# Reshaping a minibinder against a Pseudomonadota transcriptional regulatory protein

The target was a transcriptional regulatory protein from Pseudomonadota, possibly a single domain of it.

Target sequence: MTPLTELEGAVLSEIHHRRQQNAFQVRRAFQVSPSIEWSGSAGAVYPAVARLQRRGLIAVGEAADKRATRPLSLTAEGEAALLAWASDGERAASVGLDPFRLRSGIWMGLPPEQRAPVLGEIAAQIEANLRFLDAYVQTVDGIEAVRLRMSMQLQRARLEWIAQALAQP

Starting minibinder: GDDDDDDDEDDDDDDDDDDEEDRRYRRQYKRLVKEFNRLFEELEKVMDKKEKNGKNDKDSKKIDKLVDQLFKLQIKIFRLQMYLYQR

All structures and binding effects here were predicted, not measured, and may be mistaken.

## The contact with Phe100, Arg101 and Trp161

The first design made the replacement Met82Asn in the binder's second helix, and predicted affinity fell below that of the starting sequence. Methionine had packed against the target's Phe100, Arg101 and Trp161, whereas asparagine reached only Trp161. A short, polar amide is probably a poor substitute for a flexible, nonpolar chain among aromatic rings. The starting sequence remained the template, meaning the best design so far, on which each new one was built and judged.

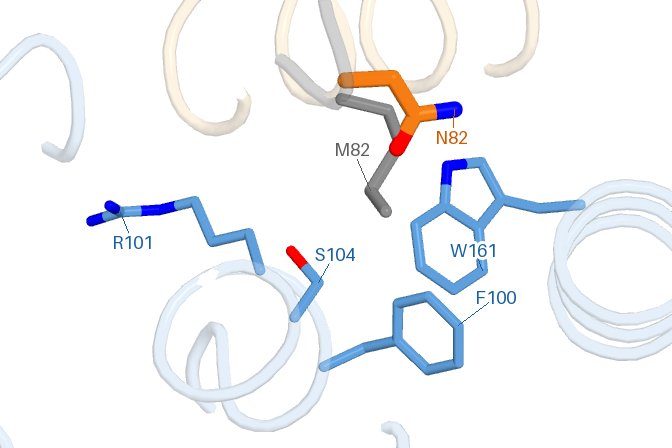
Met82Asn with target Phe100, Arg101, Ser104 and Trp161, showing the old side chain in gray, the new one in orange and the target's residues in blue. The close-ups each come from a single predicted structure, whose polar contacts are dashed; only those that persist from model to model count as bonds in the text.

## The first helix against Pro34 and Met150

Lys30Met, in the binder's first helix, left predicted affinity about the same. Lysine had rested against Pro34 in a target loop, and methionine only grazed Ser33 and Pro34. Neither the charge nor the closer contact seemed important, and the template kept its lysine.

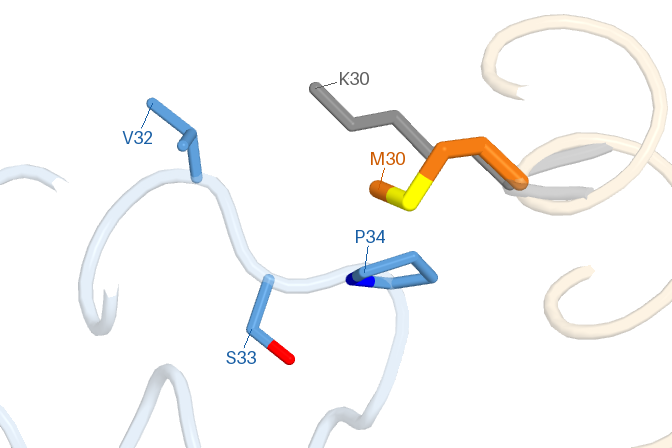
Lys30Met beside target Val32, Ser33 and Pro34.

With Lys30Leu, predicted affinity again held level. The binder shifted on the target, and the branched leucine scarcely met Pro34. Like methionine, it found little to pack against and was not retained.

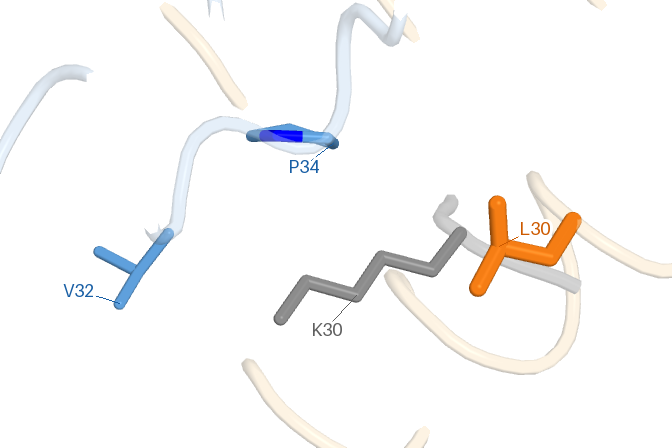
Lys30Leu near target Val32 and Pro34.

Phe36Trp, farther along that helix, made no clear difference to predicted affinity. Both rings lay against the target's Met150. The site evidently had room for tryptophan, but the extra surface found no new partner, so phenylalanine stayed.

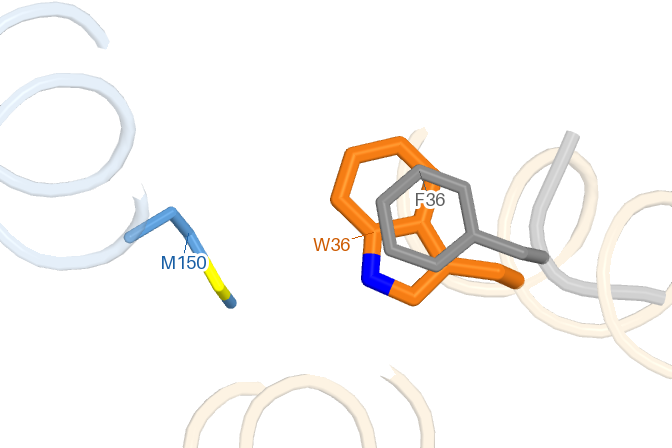
Phe36Trp with target Met150.

Predicted affinity was essentially unchanged by Tyr29Phe in the first helix. Either ring packed on the target's Pro34. Aromatic faces pair well with proline, and that pairing needs no hydroxyl, which may explain the tie. The template was left alone.

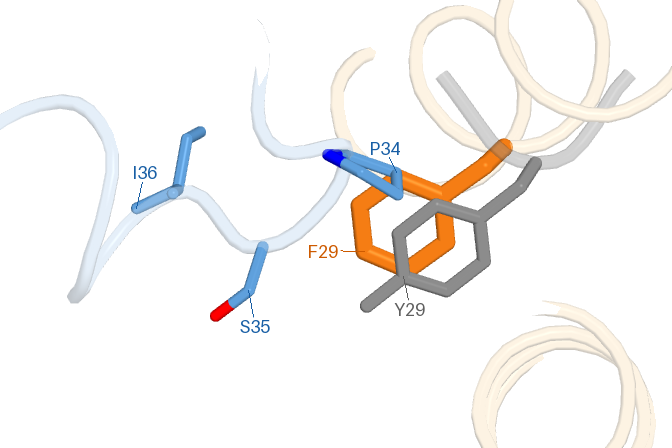
Tyr29Phe beside target Pro34, Ser35 and Ile36.

## The target helix from Ile143 to Gln153

Phe71Val, in the binder's second helix, lowered predicted affinity. Phenylalanine had covered the target's Arg149, Met150 and Gln153, with a backbone hydrogen bond to Gln153. Valine kept only the packing on Gln153. The binder moved, and its Gln74 also lost a hydrogen bond to Gln153. A new salt bridge from binder Arg79 to target Glu160 did not compensate. The broad ring probably both buried surface and held its neighbors in position, and it stayed in the template.

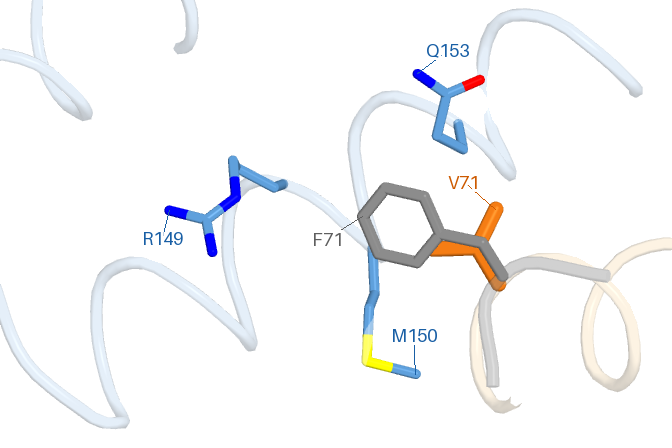
Phe71Val with target Arg149, Met150 and Gln153.

The design carrying Leu43Asn in the first helix had much lower predicted affinity. Leucine had nestled against the target's Ile143 and Val146, which asparagine hardly reached. As the binder shifted, its Phe40 left Ile143 and its Leu70 left Met150.

Contacts did appear elsewhere: binder Arg79 paired with Glu160, Tyr85 made a backbone hydrogen bond to Arg101, and Gln86 packed on Ser104. They apparently could not repay the cost of putting an amide in a hydrophobic cluster, where it would find few hydrogen-bonding partners. Leucine was kept.

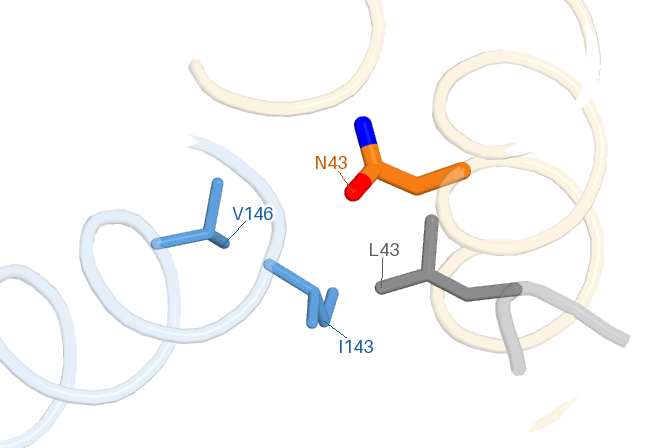
Leu43Asn facing target Ile143 and Val146.

## The binder's C-terminal end, around Ser104 and Trp161

Tyr85Leu, near the end of the second helix, gave about the same predicted affinity as the template. Leucine packed on the target's Arg101 as tyrosine had, suggesting that this contact did not require a ring. Elsewhere, the salt bridge between binder Arg79 and target Glu160 formed, while binder Leu70 lost touch with Met150. The replacement was not adopted.

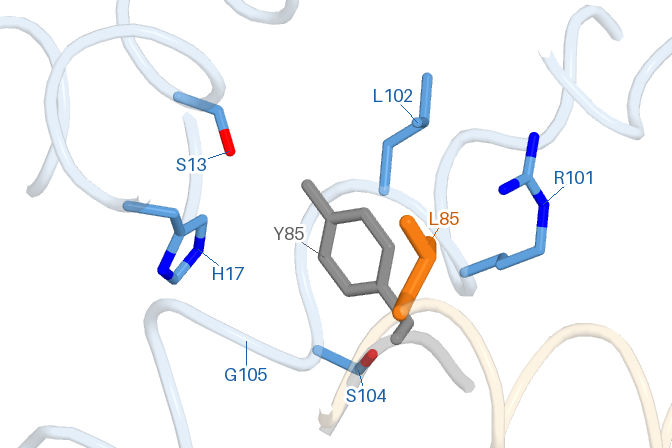
Tyr85Leu among target Ser13, His17, Arg101, Leu102, Ser104 and Gly105.

Arg79Trp, also in the second helix, raised predicted affinity. In the template, arginine had no stable partner on the target. Tryptophan packed against Glu160, Trp161 and Gln164, and the binder settled into a different position. Its large, rigid indole could cover both an aromatic neighbor and the carbon portions of polar side chains, so added buried surface is a likely explanation. This design became the template.

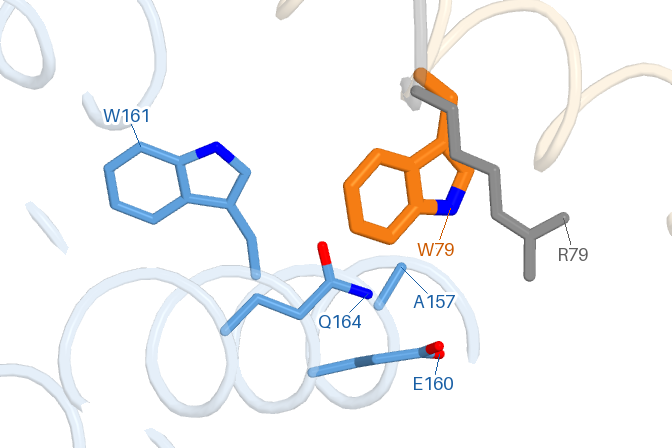
Arg79Trp with target Ala157, Glu160, Trp161 and Gln164.

On that template, Gln86Arg had no appreciable effect on predicted affinity. Glutamine, the binder's next-to-last residue, had only brushed the target's Ser104, Gly105 and Met108, and arginine made no lasting contact. Little seemed to be lost or gained, and glutamine remained.

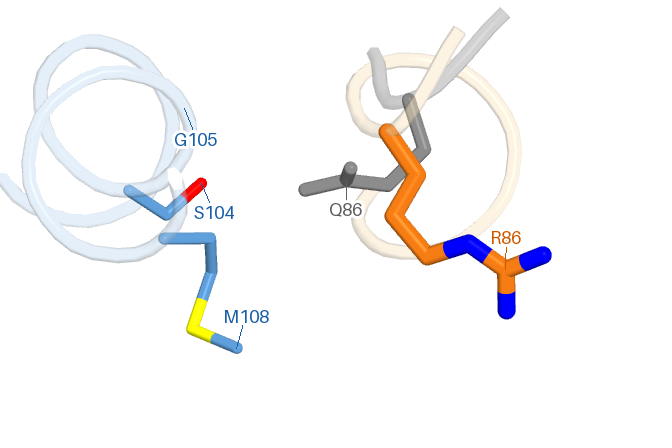
Gln86Arg near target Ser104, Gly105 and Met108.

Predicted affinity was higher with Tyr85Ala. In the Trp79 template, tyrosine had packed on the target's Arg101 and Leu102 and hydrogen-bonded to Ser13 and the Leu102 backbone. Alanine made only glancing contact with Arg101 and Ser104, and binder Tyr29 lost its packing on target Ser35.

These losses do not explain the gain. Alanine favors helices, and removing the ring may have relieved crowding, but both ideas are conjecture. The neutral leucine design came from the earlier template, so it was not a direct comparison. Ala85 joined Trp79 in the new template.

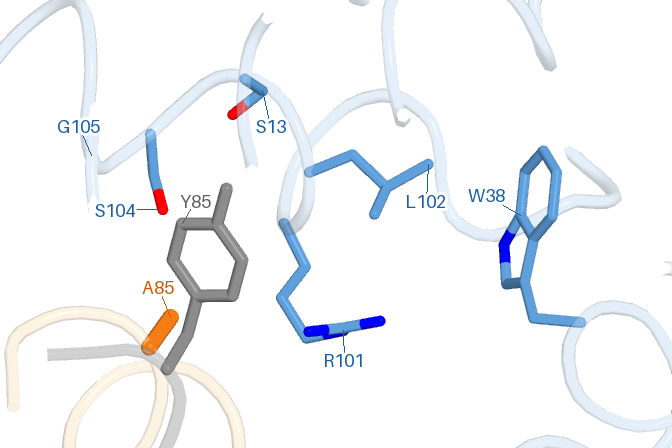
Tyr85Ala among target Ser13, Trp38, Arg101, Leu102, Ser104 and Gly105.

Gln86Thr neither raised nor lowered predicted affinity noticeably. In this template, glutamine formed a hydrogen bond to the target's Ser104, while threonine packed on Ser104 and Met108. Together with the arginine result, this suggested that no particular contact at position 86 mattered much. Threonine was not carried forward.

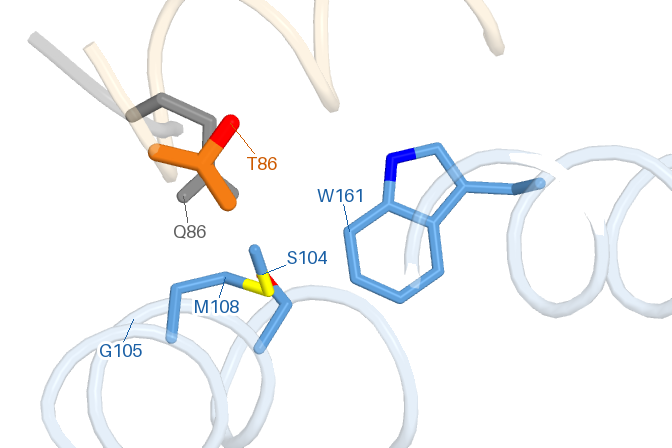
Gln86Thr with target Ser104, Gly105, Met108 and Trp161.

## The patch around Ile143 and Arg147

Phe40Trp, in the first helix, kept predicted affinity near the template's. Phenylalanine had packed on the target's Ile143 and Arg147. Tryptophan added Val146 and Met150, and binder Leu70 regained its contact with Met150. Why the wider contact brought no benefit was unclear, and phenylalanine was retained.

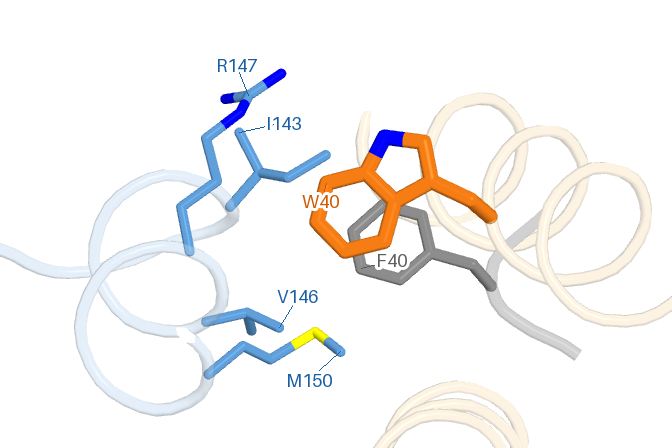
Phe40Trp against target Ile143, Val146, Arg147 and Met150.

## The aromatic patch at Phe100 and Trp161

Met82Asn, now made alongside Trp79 and Ala85, again reduced predicted affinity. As before, asparagine kept the target's Trp161 but gave up methionine's packing on Phe100 and Arg101. The same result on two templates strengthened the case for a long, nonpolar side chain here, and Met82 stayed.

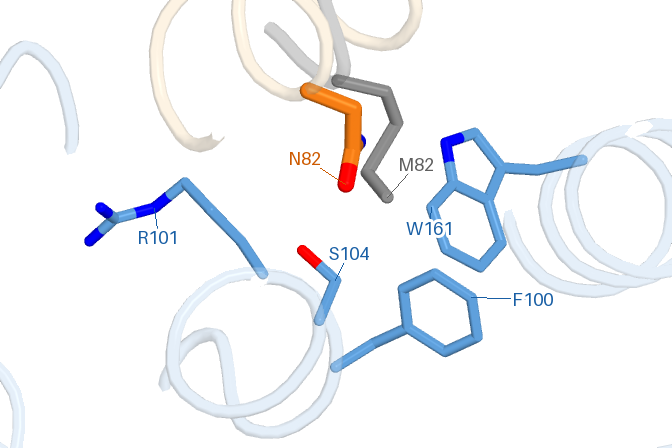
Met82Asn beside target Phe100, Arg101, Ser104 and Trp161.

## The Pro34 loop and Gln153

For Lys30His, predicted affinity was about level with the template. Lysine no longer had a consistent target contact, while histidine laid its ring on Pro34. That contact appeared to be worth little, in keeping with the indifference to methionine and leucine at this position. The template kept lysine.

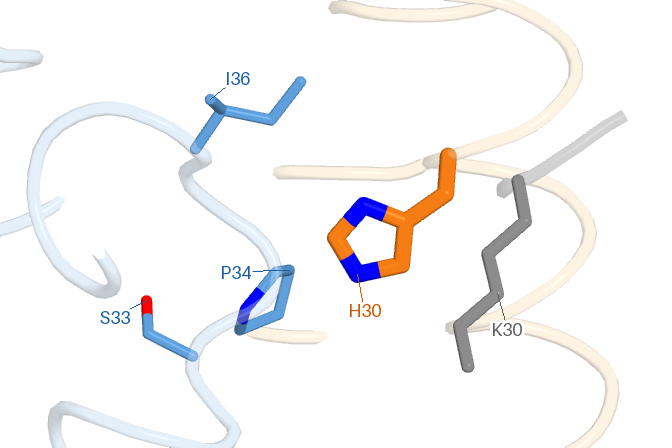
Lys30His near target Ser33, Pro34 and Ile36.

Ile75Leu, in the second helix, produced no real change in predicted affinity. Both isomers packed on the target's Gln153, so the location of the branch seemed unimportant. Isoleucine remained.

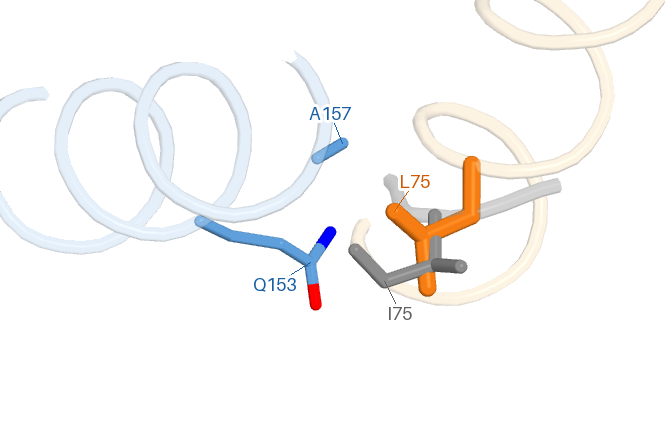
Ile75Leu with target Gln153 and Ala157.

## What this target wants from a binder

The best design overall combined Arg79Trp and Tyr85Ala. Its predicted affinity was higher than that of the starting minibinder, and its interface was modelled with confidence.

Final minibinder: GDDDDDDDEDDDDDDDDDDEEDRRYRRQYKRLVKEFNRLFEELEKVMDKKEKNGKNDKDSKKIDKLVDQLFKLQIKIFWLQMYLAQR

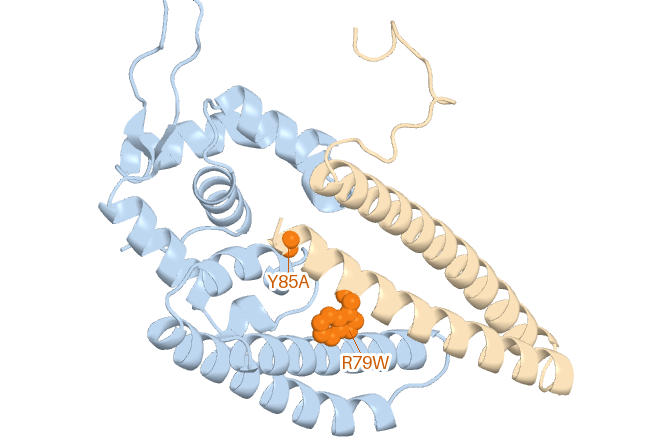
The whole final complex, with the target in pale blue, the binder in pale orange and the side chains that differ from the start as orange spheres.

The predictions favored nonpolar packing along the target's surface from Ile143 to Gln164 and onto Phe100 and Arg101. The binder positions with the clearest support were a hydrophobic leucine at 43 against Ile143, a broad aromatic ring at 71 over Arg149, Met150 and Gln153, and a long methionine at 82 against Phe100, Arg101 and Trp161. Tryptophan at 79 extended that packing across Glu160, Trp161 and Gln164. With it in place, a small alanine was preferred to tyrosine at 85.

Other binder residues contributed contacts in the final model but were never replaced, so their importance went untested. Phe78 lay among the target's Phe100, Leu154, Ala157, Arg158 and Trp161. Met47 and Val67 packed on Val146, Gln74 hydrogen-bonded to Gln153 and the Met150 backbone, and Glu44 formed a salt bridge with Arg147.

Binder positions 29, 36 and 40 accepted another aromatic residue, 75 accepted leucine, and 30 and 86 tolerated varied chemistry, all without a predicted gain. The predictions argued against short polar side chains at 43 or 82 and against shrinking the ring at 71, even when new polar contacts appeared elsewhere.